# Minibinder design review: anaerobic ribonucleoside-triphosphate reductase activating protein

The target is anaerobic ribonucleoside-triphosphate reductase activating protein.

Target sequence: MLKYVNSDIVFQEFPNEVTLAINLSNCPCRCPGCHSTFLWTDVGTPLTPDAIEKMLKEDGERITCIGFMGGDSEPEAINQLAIYIKTHHKNIKVGWYTGRTTLATDIQLPHFDYIKVGPYIRHLGGLDSRRTNQRMYKIVENNQMEDITSLFWKK

Starting binder sequence: MLTPLEKAILEEIDKSVDEVSYDSVGKVVYKYLAKYSSEEEFSPEKYKSLADISMDVLDKRGVEYVRIER

A model of the two together, with the target as the first chain:
């Protein structure tokens, strides 16, 4: 089940967007140790269409983008939520920060405007590092992916 | 010289933000503009400009900020 821990309004994660960033659980642990009390109290809330509507009512009046920050354990759930947003909120863009390096089979590109790929690797840095392994793609017409990573680099 | 809007935002940050970061500052800018601006006055560029100005002022005052890695 896809769960979120919290949400924030962010402006740097997707270039030129005011984004409601939904911070997803980054620990899809299946071992018995993940049943600890702190995970039970802070595991998060199921991320459903109703949860998204509540977040939009509370903070969403002026956002331009919704960003899924994580969710690599349940990519089809992310696809379905992106479809939901594109259907019910046509003026809101959808972005996804995934730690995966491949896009082929579990990402349905037509439902996204932005996709960041690549895990965070400390010595390479994030998108603001010229040495990063990460890439930010803008999804354009005919499902083409435009590499816009250089927009994060200072001159 | 700060504009009245920039000054009001910084005062709100001083009142309401415990841990300064781009996220926490951006949220104050967003909520302030959403409350006091018409829909036609919104742009992502305006949000970014005000957040950048606010962070620059806080940095010049020596306020330490938290960086979020993603």
């Amino acid at each position: 089940m896809l769960k979120y821990v919290n949400s924030d309004i962010v402006f740097q994660e997707f270039p030129n967007e005011v984004t409601l960033a939904i911070n997803l659980s980054n620990c899809p642990c299946r071992c018995p140790g993940c049943h600890s009390t702190f995970l039970w109290t802070d595991v998060g809330t199921p991320l459903t269409p109703d949860a998204i509507e509540k977040m939009l009512k509370e903070d969403g009046e002026r956002i331009t983008c919704i960003g899924f920050m994580g969710g690599d354990s349940e990519p089809e759930a992310i696809n379905q939520l992106a479809i939901y947003i594109k259907t019910h909120h046509k003026n809101i863009k959808v972005g996804w920060y995934t730690g995966r390096t491949t896009l082929a089979t579990d990402i349905q590109l037509p439902h996204f405007d932005y996709i960041k790929v690549g895990p965070y690797i400390r010595h390479l840095g994030g998108l603001d590092s010229r040495r990063t392994n990460q890439r930010m793609y803008k999804i354009v017409e005919n499902n083409q992916m435009e590499d816009i990573t250089s927009l994060f680099w200072k001159k | 010289m700060l504009t009245p809007l920039e000054k009001a935002i910084l005062e709100e940050i001083d009142k309401s933000v415990d841990e300064v970061s781009y996220d926490s500052v951006g949220k104050v800018v967003y909520k302030y503009l959403a409350k006091y601006s018409s829909e036609e006055e919104f742009s992502p560029e305006k949000y970014k400009s005000l957040a950048d100005i606010s962070m620059d002022v806080l940095d010049k005052r020596g306020v330490e900020y938290v960086r979020i890695e993603r």

Every structure and every effect on binding described here is a computational prediction, not a measurement.

## Round 1: Pro44Ile, Glu69Asp and Arg70Ala

The variant carrying Pro44Ile, Glu69Asp and Arg70Ala is predicted to bind less strongly than the starting design, which remains the incumbent. The substitutions replace a proline in binder helix 3, shorten an acidic side chain in the tail and remove the terminal arginine's charged group. Neither design can be placed reliably on the target, so contacts cannot explain the loss.

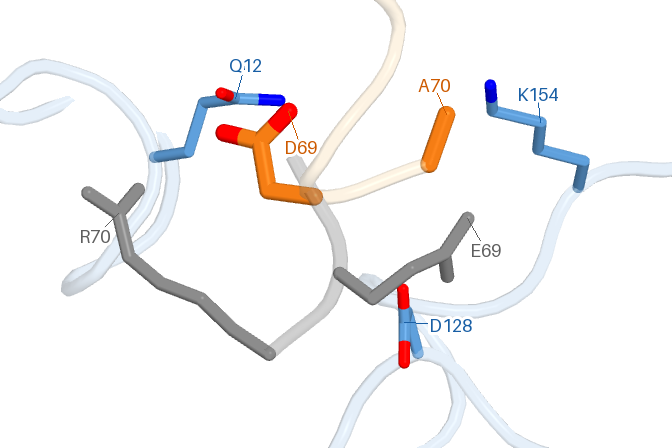
Arg70Ala and Glu69Asp (old side chains gray, new ones orange) with target Gln12, Asp128 and Lys154 (blue), the old binder overlaid on the new pose. Each close-up shows one of several predicted models, with close polar atoms joined by dashes; the text goes by what most predictions agree on, which may be fewer bonds.

## Round 2: Asp23Glu, Phe42Lys and Asp52Pro

With Asp23Glu, Phe42Lys and Asp52Pro, predicted target binding is diminished. These binder positions lie in helix 2, the following loop and helix 3, respectively, and the binding mode stays uncertain. A proline within a helix can disrupt backbone hydrogen bonding, but this round does not separate that possibility from the other changes.

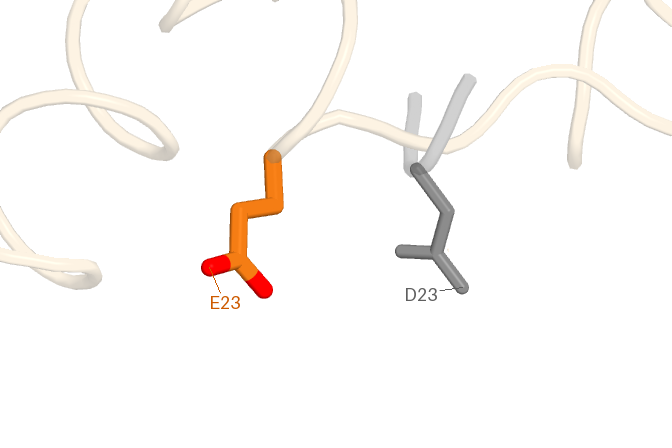
Asp23Glu, with the old binder overlaid on the new pose and no target residue near enough to draw.

## Round 3: Tyr22Trp, Ala34Gln and Arg70Lys

For the Tyr22Trp, Ala34Gln and Arg70Lys variant, the modelled interface binds worse. Binder helix 2 gains bulk at both sites, while the last residue keeps its positive charge but trades a guanidinium for an amine. With no dependable placement before or after, the cause is unresolved.

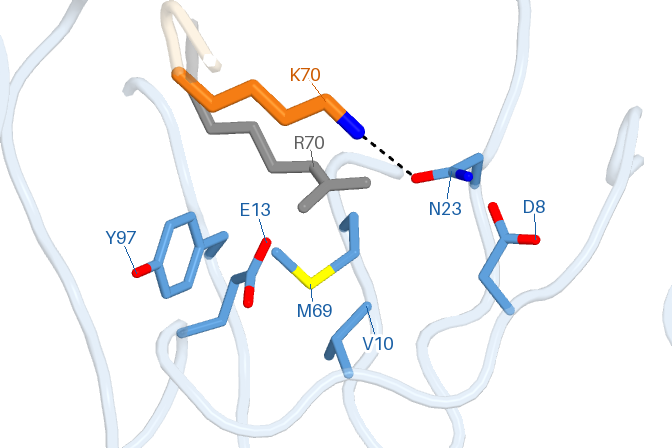
Arg70Lys with target Asp8, Val10, Glu13, Asn23, Met69 and Tyr97.

## Round 4: Tyr30Ile

The computed verdict on Tyr30Ile is reduced binding. An aromatic ring and its hydroxyl in binder helix 2 give way to a smaller, branched side chain. The result suggests that the tyrosine is useful, although both models are too uncertain to show how.

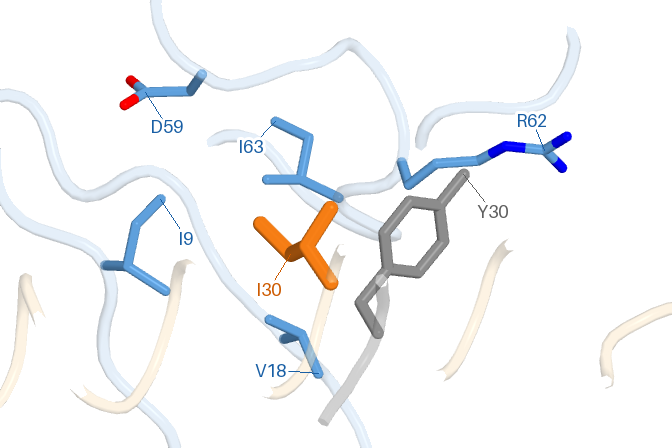
Tyr30Ile with target Ile9, Val18, Asp59, Arg62 and Ile63, the old binder overlaid on the new pose.

## Round 5: Phe42Lys

As a result of Phe42Lys, now made alone, predicted affinity decreases. There are still no trustworthy contacts to compare. A reasonable inference is that this site, in the loop between binder helices 2 and 3, suits a hydrophobic ring better than a flexible, charged chain.

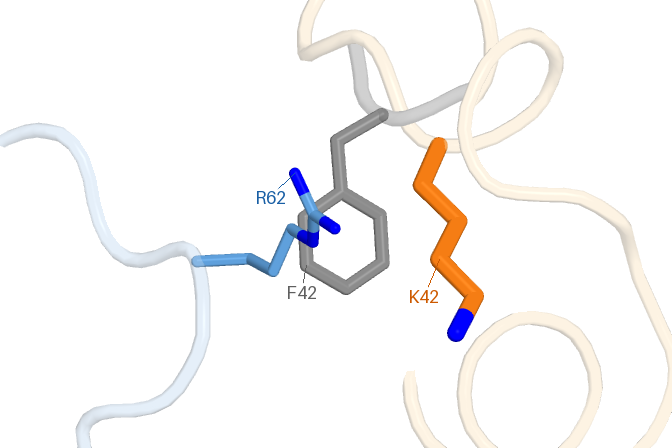
Phe42Lys with target Arg62.

## Round 6: Glu39Lys

The Glu39Lys variant is expected to bind about as strongly as the incumbent. Reversing this charge in the same binder loop leaves the placement unsettled, so the tie says little about what the position prefers. The starting design is kept.

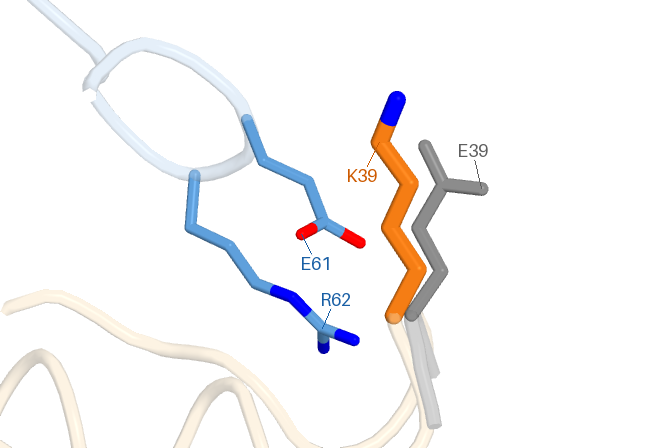
Glu39Lys with target Glu61 and Arg62.

## Round 7: Glu69Asp

With Glu69Asp alone, predicted target binding is greatly enhanced. The binder now adopts a well-defined position, in which Asp69 in its tail lies against target Tyr120 and hydrogen bonds to it. Aspartate keeps the charge on a chain shorter by one methylene, which may present the carboxylate more favorably in this background.

The same substitution is part of round 1, where its companions apparently outweigh it. Asp69 is carried forward in the new incumbent.

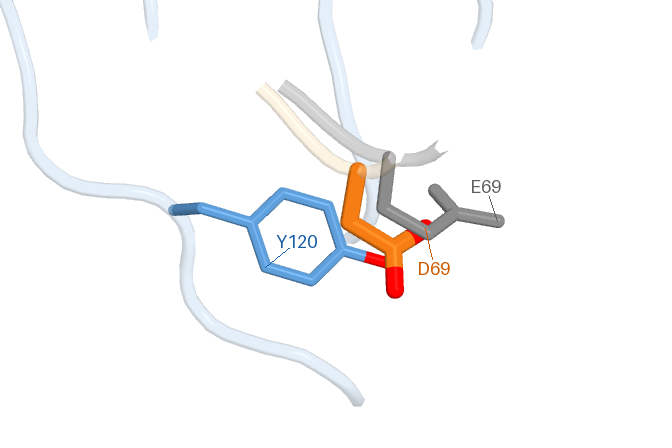
Glu69Asp with target Tyr120.

## Round 8: Lys48Phe

For the Lys48Phe variant, the modelled interface binds far worse. Lys48, in binder helix 3, only grazes target Phe11, yet replacing it leaves the binder without a reliable placement. Losing so slight a contact hardly explains the drop. One possibility is that a rigid ring fits poorly among the present binder neighbors, which include the bulky Tyr47.

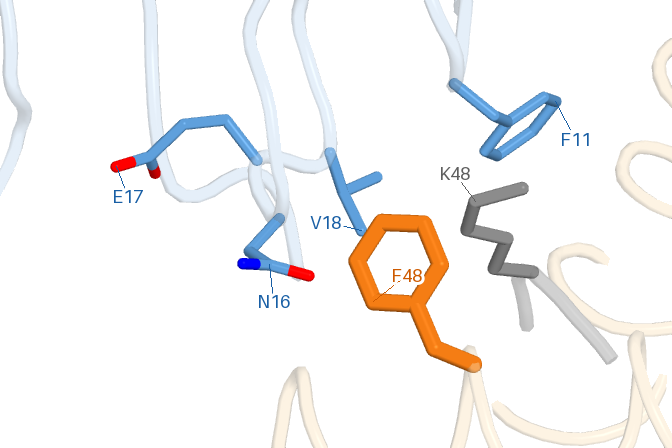
Lys48Phe with target Phe11, Asn16, Glu17 and Val18.

## Round 9: Gly26Ala, Phe42Ser and Asp69Glu

The computed verdict on Gly26Ala, Phe42Ser and Asp69Glu is sharply reduced binding. In the incumbent, Gly26 of helix 2 brushes target Ile9 and Phe11, binder Phe42 rests against target Val18 and Arg62, and binder Asp69 bonds to target Tyr120. The variant has no settled binding mode. It adds a methyl group close to the target, removes a packing ring and undoes round 7, and any of these could contribute.

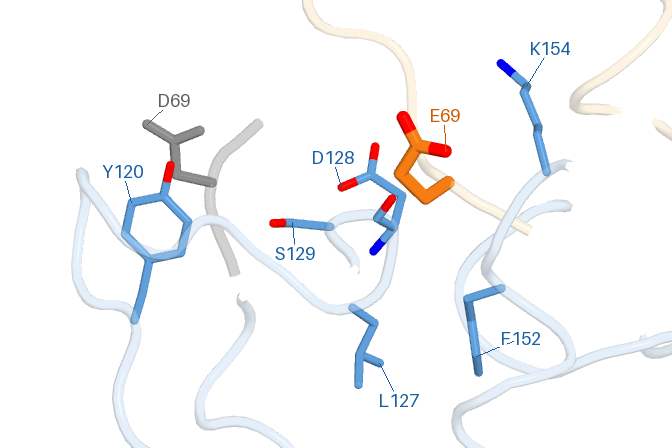
Asp69Glu with target Tyr120, Leu127, Asp128, Ser129, Phe152 and Lys154, the variant overlaid on the earlier design's pose.

## Round 10: Ala34Ile, Phe42Arg and Asp59Lys

As a result of Ala34Ile, Phe42Arg and Asp59Lys, predicted affinity decreases steeply. Beforehand, binder Ala34 just reaches target Arg62, binder Phe42 covers target Val18 and Arg62, and Asp59 in binder helix 3 has no consistent partner. Afterwards the complex cannot be modelled with confidence. An arginine at binder position 42 might repel target Arg62, though its effect is not isolated.

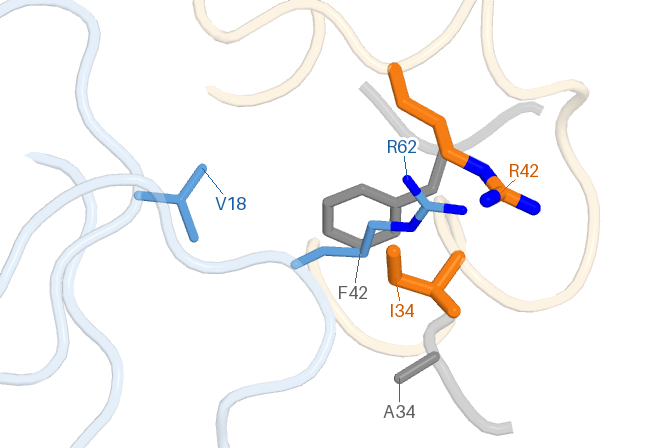
Phe42Arg and Ala34Ile with target Val18 and Arg62.

## Round 11: Tyr47Ile

The Tyr47Ile variant is predicted to bind more strongly than the incumbent. Tyr47, in binder helix 3, hydrogen bonds to the backbone of target Ile9 and lies against target Val10, Phe11 and Val18. Isoleucine retains only the Phe11 contact, so the benefit probably arises elsewhere.

In helix 2, binder Asp23 leaves the like-charged target Asp8, meets target Val10 and hydrogen bonds to the backbone of target Phe11. Binder Lys27 exchanges a bond to the backbone of target Ser7 for packing against target Ile9. The smaller side chain may let the binder settle along this strand with less repulsion. Ile47 joins Asp69 in the incumbent.

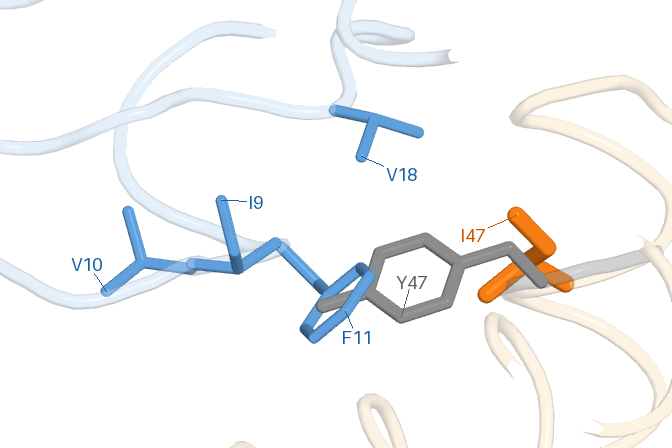
Tyr47Ile with target Ile9, Val10, Phe11 and Val18.

## Round 12: Pro44Val

With Pro44Val, predicted target binding is diminished. Pro44, early in binder helix 3, sits against target Asn16, Glu17 and Val18, whereas valine reaches only Asn16.

Binder Tyr30 gains a hydrogen bond to the backbone of target Ile63, and binder Ala34 closes on target Arg62. In the binder's tail, however, Asp69 loses its bond to target Tyr120, and Arg70 loses its hold on target Asn23 and Met69. Proline's ring may therefore help set the orientation of the whole binder.

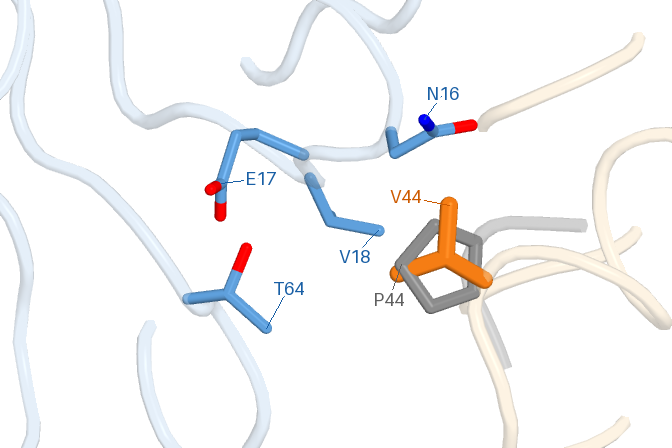
Pro44Val with target Asn16, Glu17, Val18 and Thr64.

## Round 13: Ile68Gln

For the Ile68Gln variant, the modelled interface binds worse. Ile68 in the binder's tail leans on target His35 in this incumbent, while glutamine finds no lasting partner. The polar amide probably favors solvent over the surface that a hydrophobic side chain can cover.

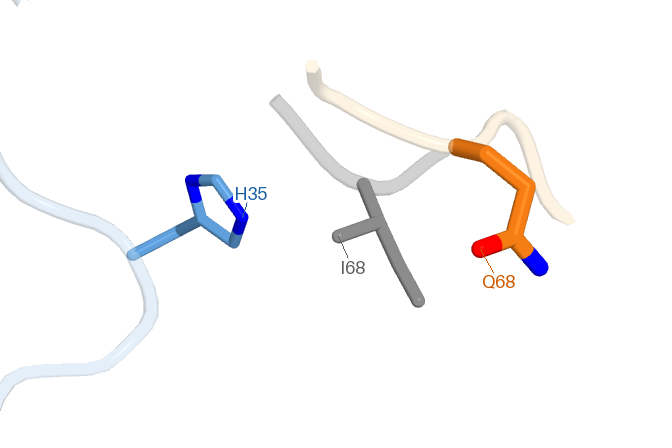
Ile68Gln with target His35.

## Round 14: Pro44Ser

The computed verdict on Pro44Ser is greatly reduced binding. Serine stays against target Asn16 and adds a hydrogen bond to its backbone, but gives up proline's packing with target Glu17 and Val18. Taken with the valine result, this suggests that proline's shape and rigidity matter here, and that a new polar bond is a poor replacement.

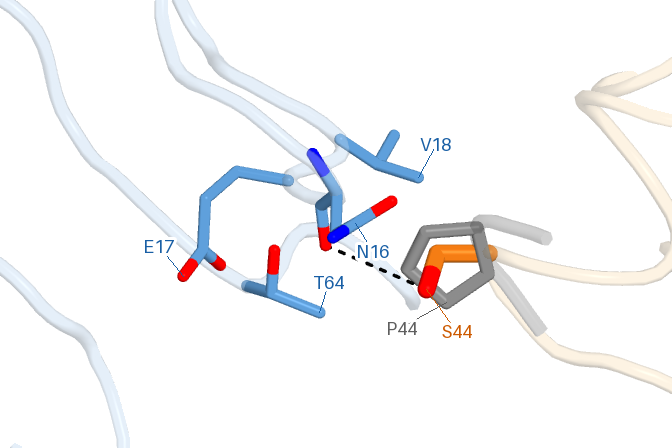
Pro44Ser with target Asn16, Glu17, Val18 and Thr64.

## Round 15: Arg70His

As a result of Arg70His, predicted affinity decreases. The binder's terminal arginine lies along target Glu13, Met69 and Tyr97, forms a salt bridge with Glu13 and hydrogen bonds to target Asn23, while its backbone bonds to target Gln134.

Histidine merely rests against target Gln12 and Glu13, and binder Arg67 ends up near the like-charged target Lys154. Being shorter and mostly neutral, histidine seems to lack both the reach and the charge for this site.

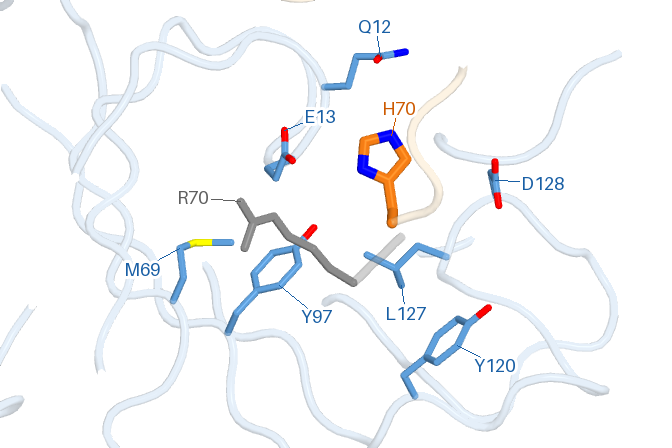
Arg70His with target Gln12, Glu13, Met69, Tyr97, Tyr120, Leu127 and Asp128.

## Round 16: Ala34Lys, Lys48Phe and Asp69Glu

The variant carrying Ala34Lys, Lys48Phe and Asp69Glu is predicted to bind far more strongly than the incumbent. In binder helix 2, an alanine that skims target Arg62 becomes a lysine forming a salt bridge with target Glu61. Binder Lys48 has no stable contact in this incumbent, whereas Phe48 nestles against target Phe11, Asn16, Glu17 and Val18. Binder Glu69 still touches target Tyr120 but lacks aspartate's hydrogen bond.

Elsewhere, binder Asp23 adds packing with target Gln12 and bonds to it through its own backbone. Binder Lys27 swaps packing against target Ile9 for a bond to that residue's backbone, and binder Tyr30 loses its bonds to the backbones of target Asp59 and Arg62.

Charge pairing and burial of the ring plausibly drive the gain, but no substitution can be credited alone. The contrast with round 8 shows that the effect of Phe48 depends on context: Ile47 may leave room that Tyr47 does not, although binder positions 34 and 69 also differ. All three substitutions pass into the new incumbent.

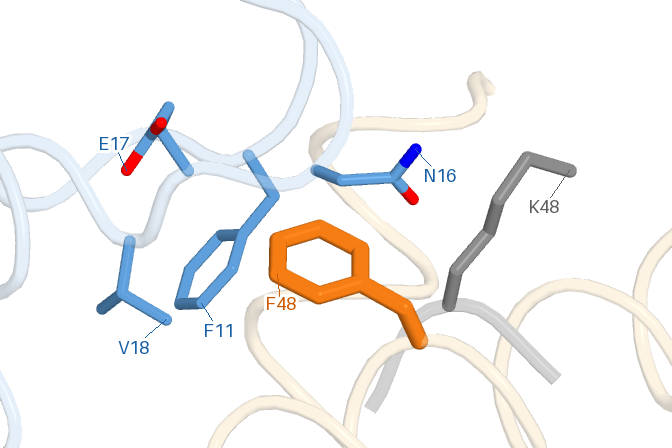
Lys48Phe with target Phe11, Asn16, Glu17 and Val18.

## Round 17: Gly26Ala

With Gly26Ala alone, predicted target binding is severely diminished. The added methyl group in binder helix 2 presses on target Phe11, which glycine scarcely meets. Binder Asp23 loses its packing with target Val10 and Gln12, along with its backbone bond to Gln12, and a new hydrogen bond from binder Glu69 to target Tyr120 does not compensate. The methyl probably acts as a wedge, holding the helix away from the target.

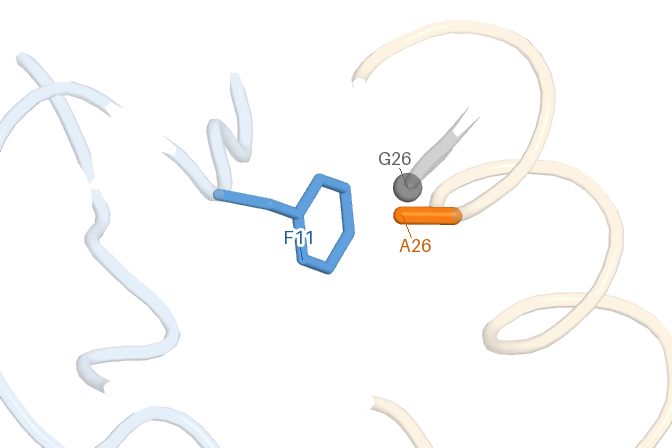
Gly26Ala with target Phe11.

## Round 18: Ile68Leu

For the Ile68Leu variant, the modelled interface binds about the same. In this incumbent, Ile68 lies against target Gln12, Asp128 and Phe152, with its backbone hydrogen bonded to Asp128. Leucine preserves all of this and also reaches target Glu13. Meanwhile, binder Asp23 loses its backbone bond to target Gln12, and binder Asp59 loses its salt bridge with target Lys154. Either hydrophobic isomer appears to suit the site, and the incumbent keeps Ile68.

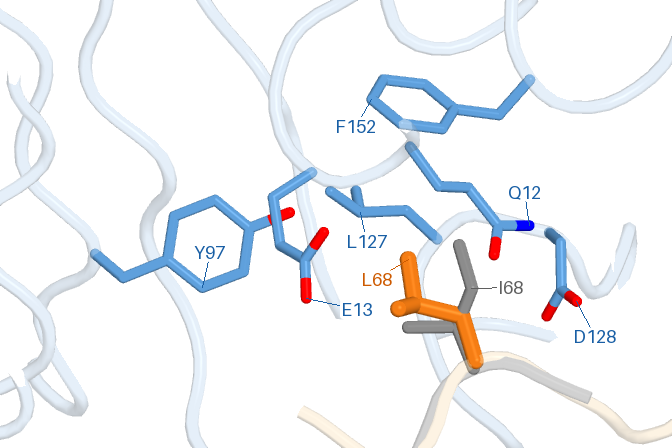
Ile68Leu with target Gln12, Glu13, Tyr97, Leu127, Asp128 and Phe152.

## The best design and what the target wants

The best design overall is the round 16 variant: MLTPLEKAILEEIDKSVDEVSYDSVGKVVYKYLKKYSSEEEFSPEKIFSLADISMDVLDKRGVEYVRIER

It differs from the start by Ala34Lys, Tyr47Ile and Lys48Phe, with position 69 back at glutamate. Its interface is modelled with confidence, and it is predicted to bind far better than the starting design.

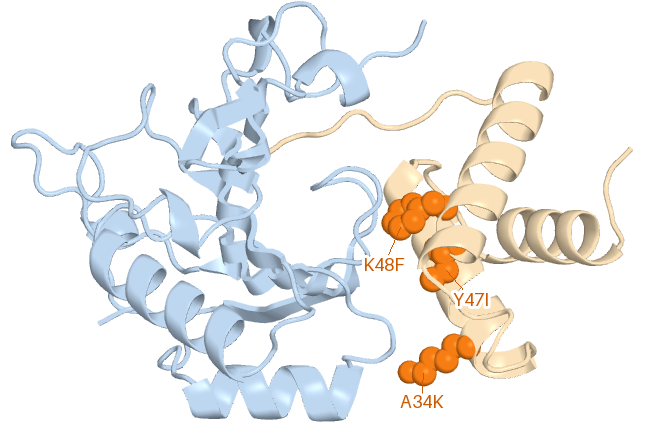
The whole final complex, with the target pale blue, the binder pale orange and the side chains that differ from the start as orange spheres.

The predictions favor a close hydrophobic fit around target Phe11 and Val18. Binder Tyr22 and Ile47 meet Phe11, binder Pro44 meets Val18, and binder Tyr30 and Phe48 touch both. The preferred arrangement has glycine at 26, tyrosine at 30, proline at 44 and a compact aliphatic side chain at 47. Phenylalanine at 48 is supported only in the company of binder Lys34, Ile47 and Glu69.

Around this core, the models favor polar side chains that engage the target's backbone and charges. Binder Asp23 and Lys27 bond to the backbone at target Phe11 and Ile9, respectively. Salt bridges join binder Lys27, Lys34, Glu39 and Asp59 to target Asp8, Glu61, Arg62 and Lys154, in that order, though their individual worth is not established. Binder position 42 does best as phenylalanine, lying against target Glu61 and Arg62. The binder's tail supplies a further anchor, with isoleucine or leucine at 68 near target Phe152, an acidic residue at 69 beside target Tyr120, and arginine at 70 reaching target Glu13 and Asn23.

The predictions argue against even an added methyl at binder position 26, isoleucine at 30, a charged replacement for the ring at 42, valine or serine at 44, glutamine at 68 and shorter side chains at 70. They also favor judging a substitution across the whole interface, since a contact gained locally can come with larger losses elsewhere.